# Side-chain requirements of a minibinder against a bacterial tRNA synthase domain protein

A surface that mixes hydrophobic side chains with charges of both signs poses a double problem: a binder must cover the nonpolar atoms without stranding polar groups away from water or a partner. Such a site occurs on the target considered here, a bacterial tRNA(Ile)-lysidine/2-thiocytidine synthase N-terminal domain-containing protein. All structures and binding effects below are computed, not measured.

Target sequence: MQNTDKDQHDTIKCSEETRNETMREKEPDRCREIEKSIIKRFRKEIWRPFVKALNEYDMIKEGDNIAVCISGGKDSMLLAKCMQEILRHGKMEFGLHFLVMDPGYNPANRRMIEENAKTMNIPVTIFDSDIFDVVVDVDQSPCYLCARMRRGFLYANAKKLGCNKIALGHHFDDVIETILMSMLYGAQVNTMMPKLHSTNFEGMELIRPLYLVKEADILAWKDYNGLRFLQCACRFTEAAEAVAGRDENHLSKRQEMKELINSFRRINPHIETNIFKSVENINLDACIGYVKDGERHHFLEEY

Starting minibinder: NKEEIRELFKELFELREELEKAGVDPDELDDALDDFFAAFFENAQNGEDPVEILKKFLKDMREFKEEFERRRR

Predicted starting complex, target first:
Amino acid sequence: MQNTDKDQHDTIKCSEETRNETMREKEPDRCREIEKSIIKRFRKEIWRPFVKALNEYDMIKEGDNIAVCISGGKDSMLLAKCMQEILRHGKMEFGLHFLVMDPGYNPANRRMIEENAKTMNIPVTIFDSDIFDVVVDVDQSPCYLCARMRRGFLYANAKKLGCNKIALGHHFDDVIETILMSMLYGAQVNTMMPKLHSTNFEGMELIRPLYLVKEADILAWKDYNGLRFLQCACRFTEAAEAVAGRDENHLSKRQEMKELINSFRRINPHIETNIFKSVENINLDACIGYVKDGERHHFLEEY
Amino acid sequence: NKEEIRELFKELFELREELEKAGVDPDELDDALDDFFAAFFENAQNGEDPVEILKKFLKDMREFKEEFERRRR
């Protein structure tokens, strides 16, 4: 190795140069309090499970370029802050982009997203399109089509930004609800994966960094900081308000799973963990059949 | 034109429901629609006519349905 003088740039700790900006201290103080709450007050409930998921599932690599999808709800906003904190802690270099798809929010809801992003120091890029107005008249599933369209739109724009990963704010409760829905309505043992390759875009991965974080803890964090967020983007569009209630069947199935899990919790306090781990503990010696690589297998094949 | 796009979306959802009822895996249908909308927005942003993109996809879905039903006979 040639004896190179180390770069004259010492590894200077990123100094307090952010203080050179002439901003009022109250605004930085609130953002810092929100950030501190994640790593201190909710360290066990949010920060540790977040870091554990990143490590256990190998979600982030050096040089990644990650698009965080912001729905405006509590989950996506927490995800944004957690991703900023893990980048700030400095072991790994990667790019972050915060993308909002505005499907036609009424002005109050659009303003709420913008104000929350400013308060939390999340530099969002907001995209819009009037094509979402037309899905509201489609009988029985405006939320279904809206969801498919929003994901497709975000993938296309993440690709334009050179992102190789898309981060979604799904959490522990989403996973166990998916497992139960697959069993009770799909006759399958299936799960929501912590990460997966996109079929849409070669080289793109979807990751779920809040995979091990419980929704109750996200709600507690939200309430602790006095934060208010949107609940569902498509329900708060001007077009969706005119036809409220048309997509109740889809929401009632997931709501049914929440109620079922609540009732089980009263009987067995470990039920959520048991459901979650059940898809990691498949006993192939007692499995009638399964699907792998699109092929169906049966226990008689090796009987 | 918004009215034409609305009618094509209505047709799209109806055809998706028909395919599920015919026995196509709903997860595969959802994946196909996610793929379609990713391409739809990319192509529309590049100047392609959204109506023509939708019409082509619907044609492809109808052809798929006919082939799927033929195999099951």

The helical binder has 73 residues, and every target residue mentioned is numbered above 100. Each step modifies the working design, the best so far, and is compared with it.

## Step 1. K2I, D34T and F37V

In binder helix 1, K2 touches target V134; in helix 2, D34 forms salt bridges with R148 and R151, and F37 lies against R148 and M149. Predicted binding is weaker after the replacements. I2 adds D130 and I131, T34 meets R151 and Y155, and V37 meets M149 and G152, probably too little compensation for the lost charge pairs and aromatic ring.

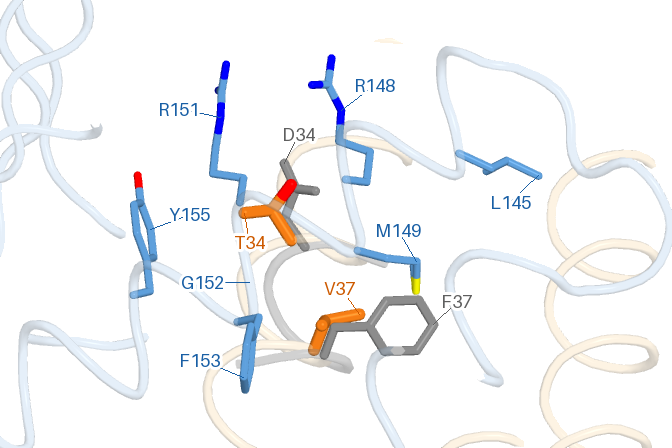
D34T and F37V near R148, M149 and R151, with old side chains gray, new ones orange and target residues blue. Each close-up shows one of several predicted models, with close polar atoms joined by dashes; the discussion ignores those that don't recur across predictions.

## Step 2. D30W, F37G and Q45W

D30 hydrogen-bonds to Y144, F37 covers R148 and M149, and Q45 grazes F153, N157 and K160. The predicted effect is strongly negative, and the binder cannot be placed reliably. Glycine may leave a cavity and loosen the helix, while the tryptophans may crowd their neighbours.

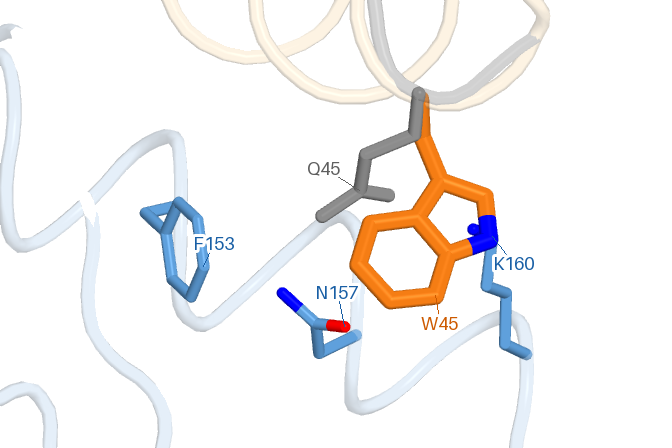
Q45W, overlaid on the working design's pose, beside F153, N157 and K160.

## Step 3. D34E, F37L and Q45L

These replacements alter the partner of R148 and R151, the ring against M149, and a light contact near N157. Predicted binding is much weaker, with no dependable binding geometry. Glutamate keeps the charge, so its extra length may matter, although the leucines could share responsibility.

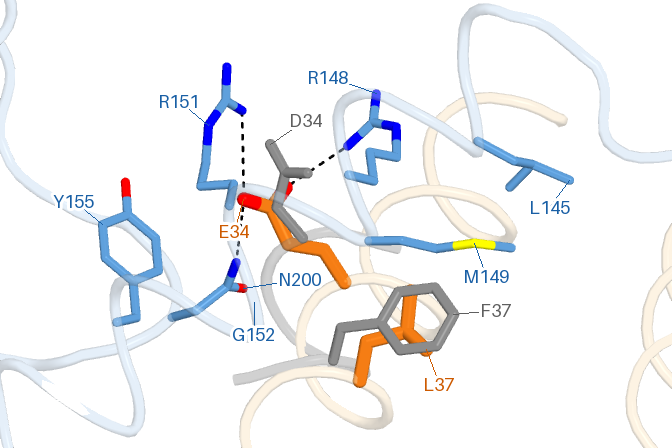
D34E and F37L near R148, M149 and R151.

## Step 4. D30H, D35E and F40L

D30 hydrogen-bonds to Y144, D35 to T199 and the N200 backbone, and F40 rests on I131. A large negative effect is predicted. H30 keeps its bond, but E35 loses those of D35, L40 leaves I131, and the binder shifts, breaking the bond from R16 to Y144. These losses plausibly add up.

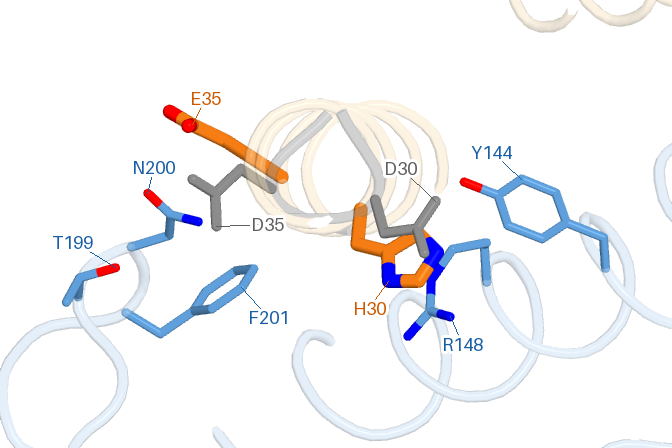
D35E and D30H with Y144, T199 and N200.

## Step 5. D30Q and F41Y

D30 engages Y144, while F41 sits among I131, F132, M149 and F153. The variant's predicted binding is far weaker, and its placement is uncertain. Burying a hydroxyl in this hydrophobic patch may be costly, as may removing the charge beside Y144.

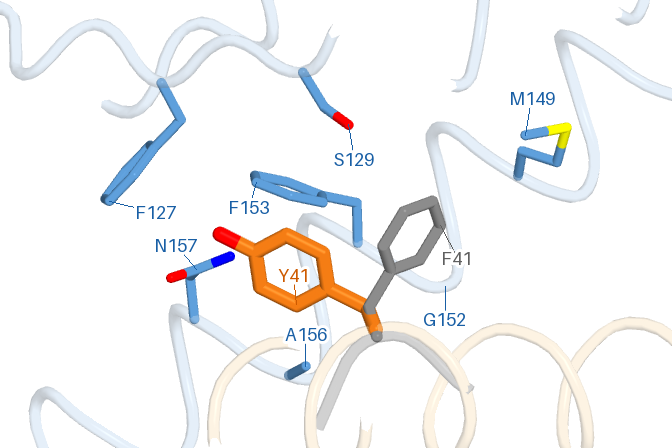
F41Y, overlaid on the working design's pose, near M149, G152 and F153.

## Step 6. R6N and L33F

R6 forms a salt bridge with D137, and L33 lies against Y144 and R148. Here the predicted effect is negative. N6 touches V134 and D137 without pairing charges, whereas F33 keeps leucine's partners. The missing bridge is a likely cause, though the added bulk may contribute.

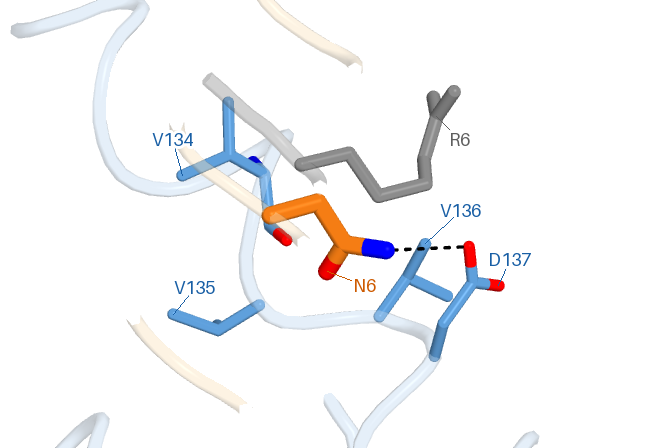
R6N beside V134 and D137.

## Step 7. D34K and F40S

D34 pairs with R148 and R151, and F40 covers I131. Predicted binding becomes much weaker, and no trustworthy arrangement emerges. Lysine presumably repels the arginines, while serine offers little hydrophobic surface.

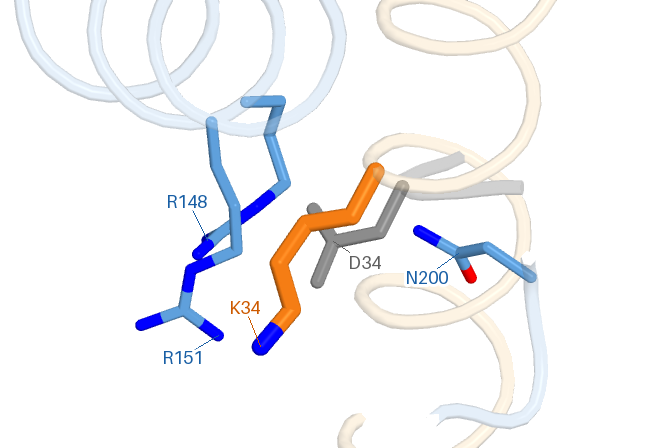
D34K, overlaid on the working design's pose, near R148, R151 and N200.

## Step 8. F41G and Q45E

F41 occupies the patch around I131 and F153, while Q45 only brushes the target. Together the replacements have a negative predicted effect. G41 scarcely reaches F153, and the binder shifts, losing the bridge from R6 to D137. E45 gains a salt bridge to K160, apparently insufficient to offset the missing ring.

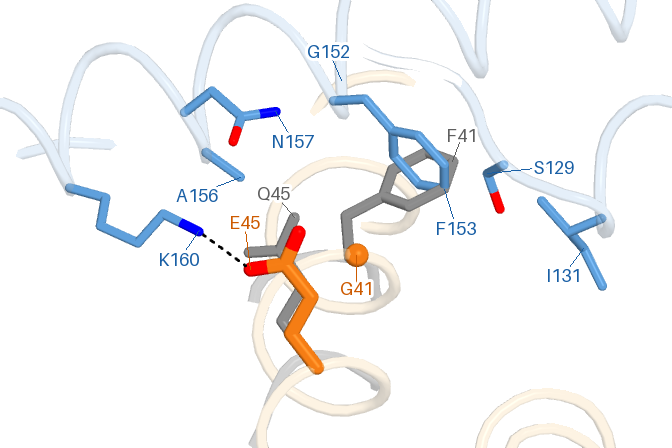
F41G and Q45E with I131, F153 and K160.

## Step 9. L33V and F37Y

L33 and F37 both touch R148, and reach Y144 and M149 respectively. Far weaker binding is predicted, without a reliable model of the complex. Valine is shorter and less suited to helices, and the tyrosine hydroxyl may lack a partner.

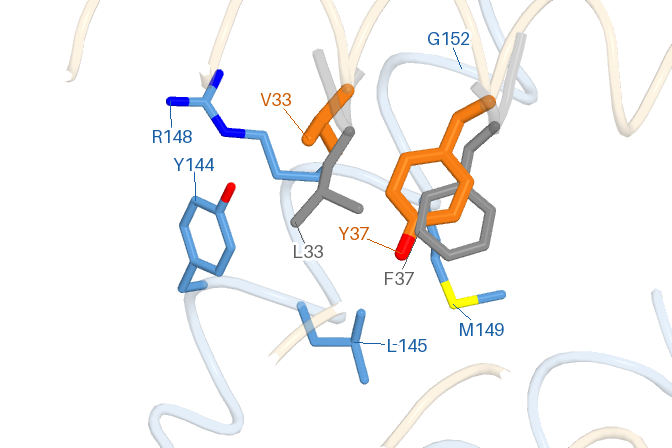
F37Y and L33V near Y144, R148 and M149.

## Step 10. L33F, A38S and Q45Y

L33 contacts Y144 and R148, A38 fits against G152 and F201, and Q45 skims the surface. The predicted effect is negative. Although Y45 settles against F153 and K160 and hydrogen-bonds to N157, F33 loses R148 and S38 loses G152. Poorer central packing may outweigh the peripheral gain.

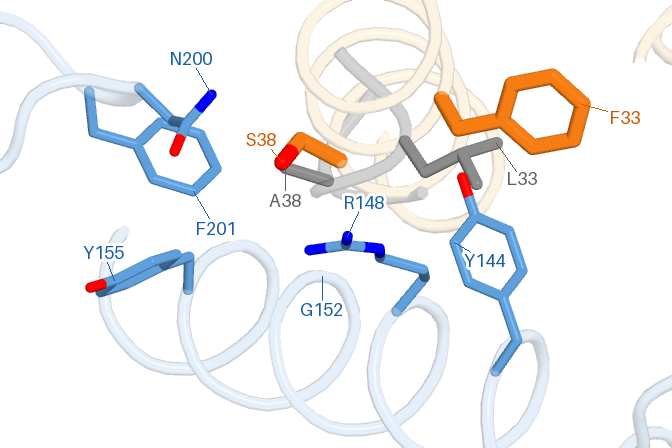
A38S and L33F with Y144, R148, G152 and F201.

## Step 11. I5M, F13Y and F37L

I5 touches I131, F13 touches S141 and Y144, and F37 touches R148 and M149. Predicted binding is essentially unchanged, so the starting sequence remains the working design. M5 moves to V134, Y13 adds Q140, L145 and a hydrogen bond to S141, and L37 keeps phenylalanine's partners. Leucine thus seems tolerable here, suggesting that it does not alone explain step 3.

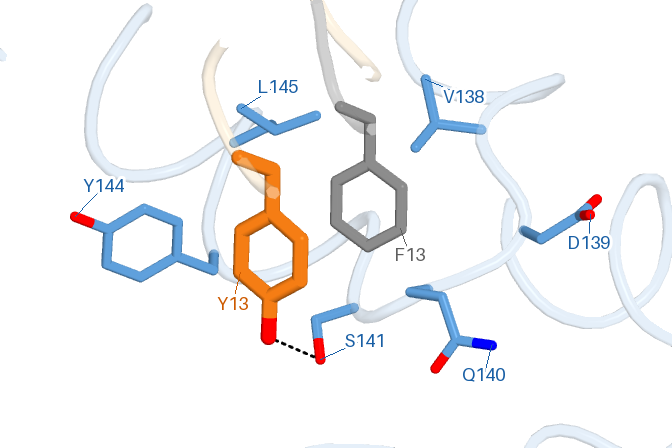
F13Y among Q140, S141, Y144 and L145.

## Step 12. K2R and F13M

K2 rests on V134, and F13 on S141 and Y144. The predicted effect is positive, and both replacements enter the working design. R2 forms a salt bridge with D133, M13 lies against Y144 and L145, binder E17 hydrogen-bonds to Q140, and F37 reaches L145. The new charge pair, the flexibility of methionine, or both may be responsible.

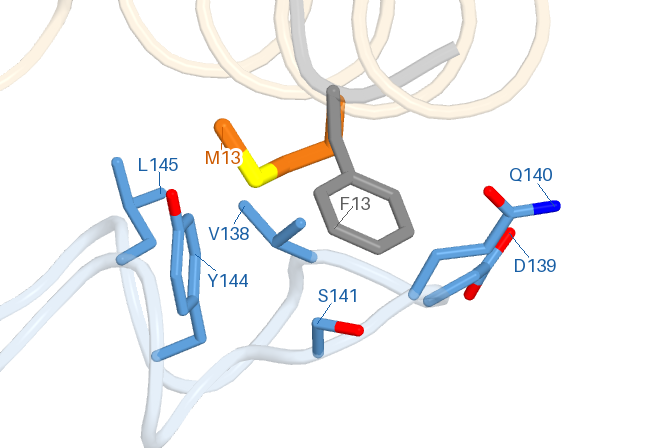
F13M beside S141, Y144 and L145.

## Step 13. D34E, D35Q and F37E

D34 bridges the target arginines, D35 bonds to T199 and N200, and F37 covers L145, R148 and M149. Predicted binding is much weaker, leaving the binder's position unresolved. A carboxylate facing L145 and M149 is probably unfavorable, although the other replacements may also disturb polar contacts.

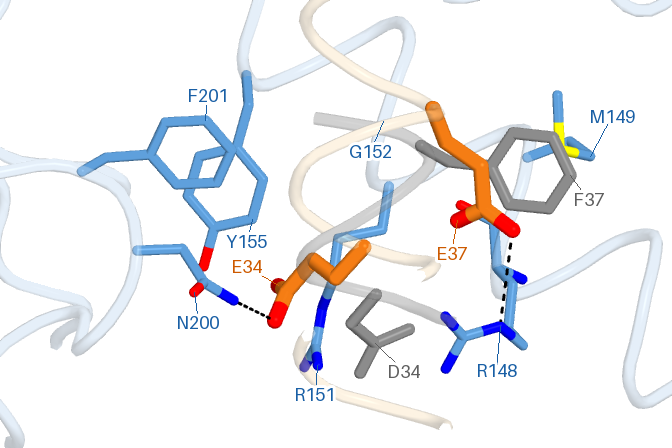
D34E and F37E near R148, M149 and R151.

## Step 14. D35R, A38I and R72Q

D35 bonds to T199 and N200, A38 now touches Y155 and F201, and R72 in helix 3 has no persistent target contact. Stronger binding is predicted, and all three are carried forward. R35 gives up T199 but hydrogen-bonds to N200, I38 meets Y155 and N200, and binder E42 gains A156. Isoleucine may fill the space better, but its contribution is not isolated.

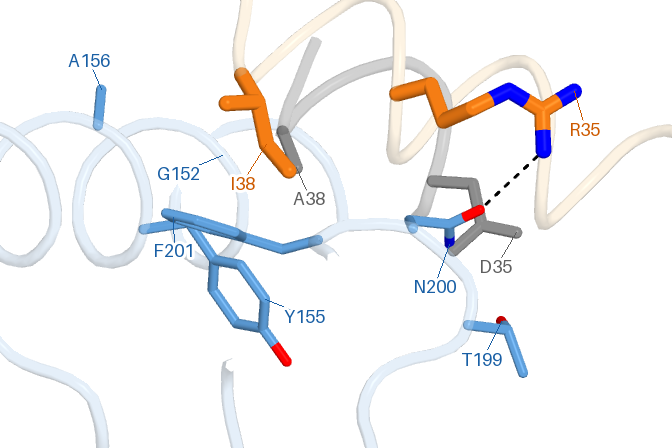
A38I and D35R with Y155, T199 and N200.

## Step 15. K10N and D27K

K10 grazes V138 and D139, while D27 makes no lasting contact with the target. Predicted binding is stronger, and the working design takes both. N10 nestles against these loop residues and hydrogen-bonds to D139, including its backbone, suggesting that a short amide suits the loop. K27 remains unengaged, so contacts do not explain any part it plays.

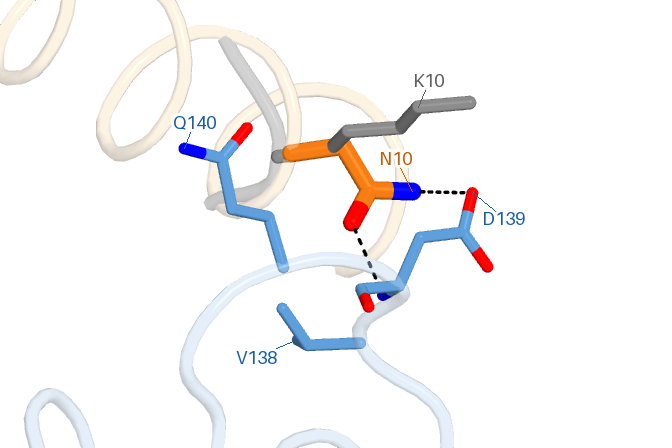
K10N beside V138, D139 and Q140.

## Step 16. D34W and I38S

D34 pairs with R148 and R151 and now bonds to N200, while I38 touches Y155 and N200. The replacements have a negative predicted effect. W34 lies against R151 and F201, and S38 against G152 and F201. This packing apparently cannot replace the salt bridges and isoleucine's bulk.

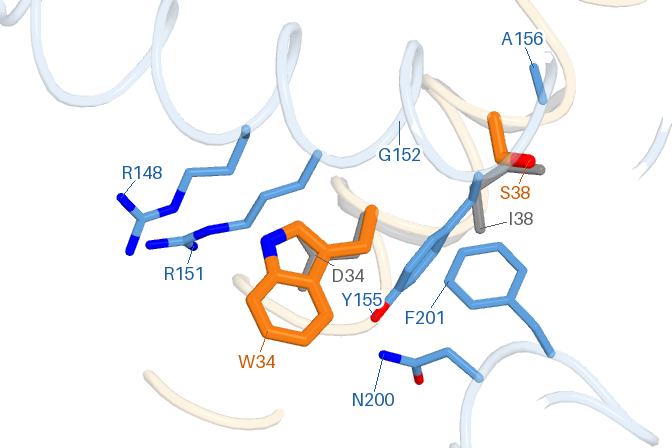
D34W and I38S near R151, Y155 and F201.

## Step 17. R2E, R6K and D34K

R2 now bonds to the D133 backbone and pairs with D137, R6 touches V134 and D137, and D34 holds the target arginines. Predicted binding is far weaker, with no credible docking arrangement. Both charge reversals probably turn attraction into repulsion, obscuring any effect of R6K.

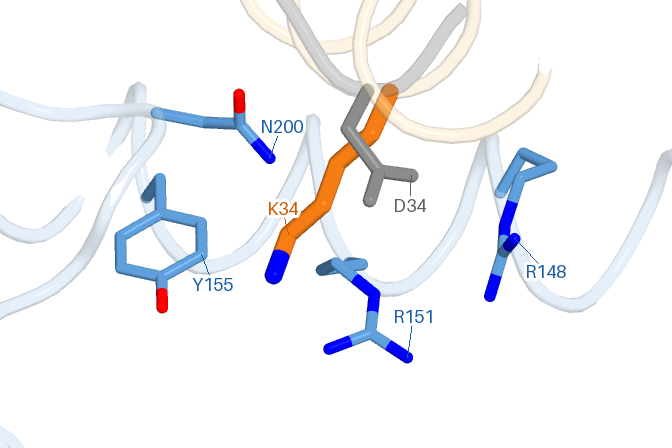
D34K, overlaid on the working design's pose, beside R148, R151 and N200.

## What the target asks of a binder

The best design is that of step 15, carrying K2R, K10N, F13M, D27K, D35R, A38I and R72Q. Its predicted binding is far stronger than that of the start, and its interface is modelled with confidence.

Final sequence: NREEIRELFNELMELREELEKAGVDPKELDDALDRFFIAFFENAQNGEDPVEILKKFLKDMREFKEEFERRQR

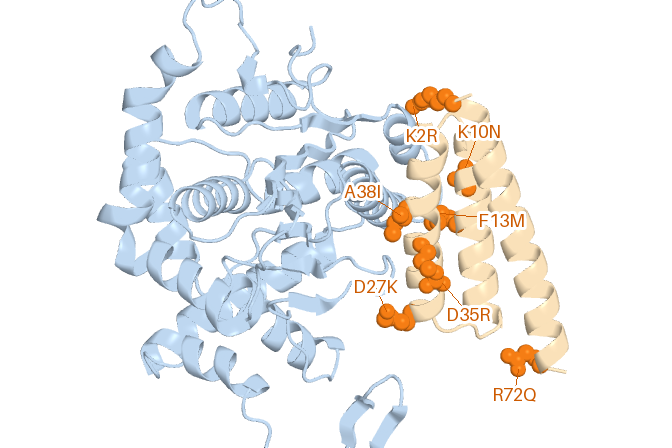
The final complex, with the target pale blue, the binder pale orange and side chains differing from the start as orange spheres.

Because replacements always come in groups, preferences at single positions are inferences. Along helix 1, the predictions favor arginines at 2 and 6 near D133 and D137, hydrophobic I5 and F9 over I131 and V134, a short amide at 10 for the D139 loop, and methionine at 13 against Y144 and L145.

Along helix 2, they favor aspartate at 34 for R148 and R151, with D30 and L33 joining R16 of helix 1 around Y144. Nonpolar F37, F40 and F41 cover the surface spanning I131, M149 and F153. I38 and R35 meet the region of Y155 and N200, and E42 pairs with K159.

The predictions disfavor placing like charges together, losing either aspartate at 30 or 34, and substituting glycine or more polar side chains for the helix 2 phenylalanines. Extra peripheral contacts at position 45 do not appear to repay losses in central packing.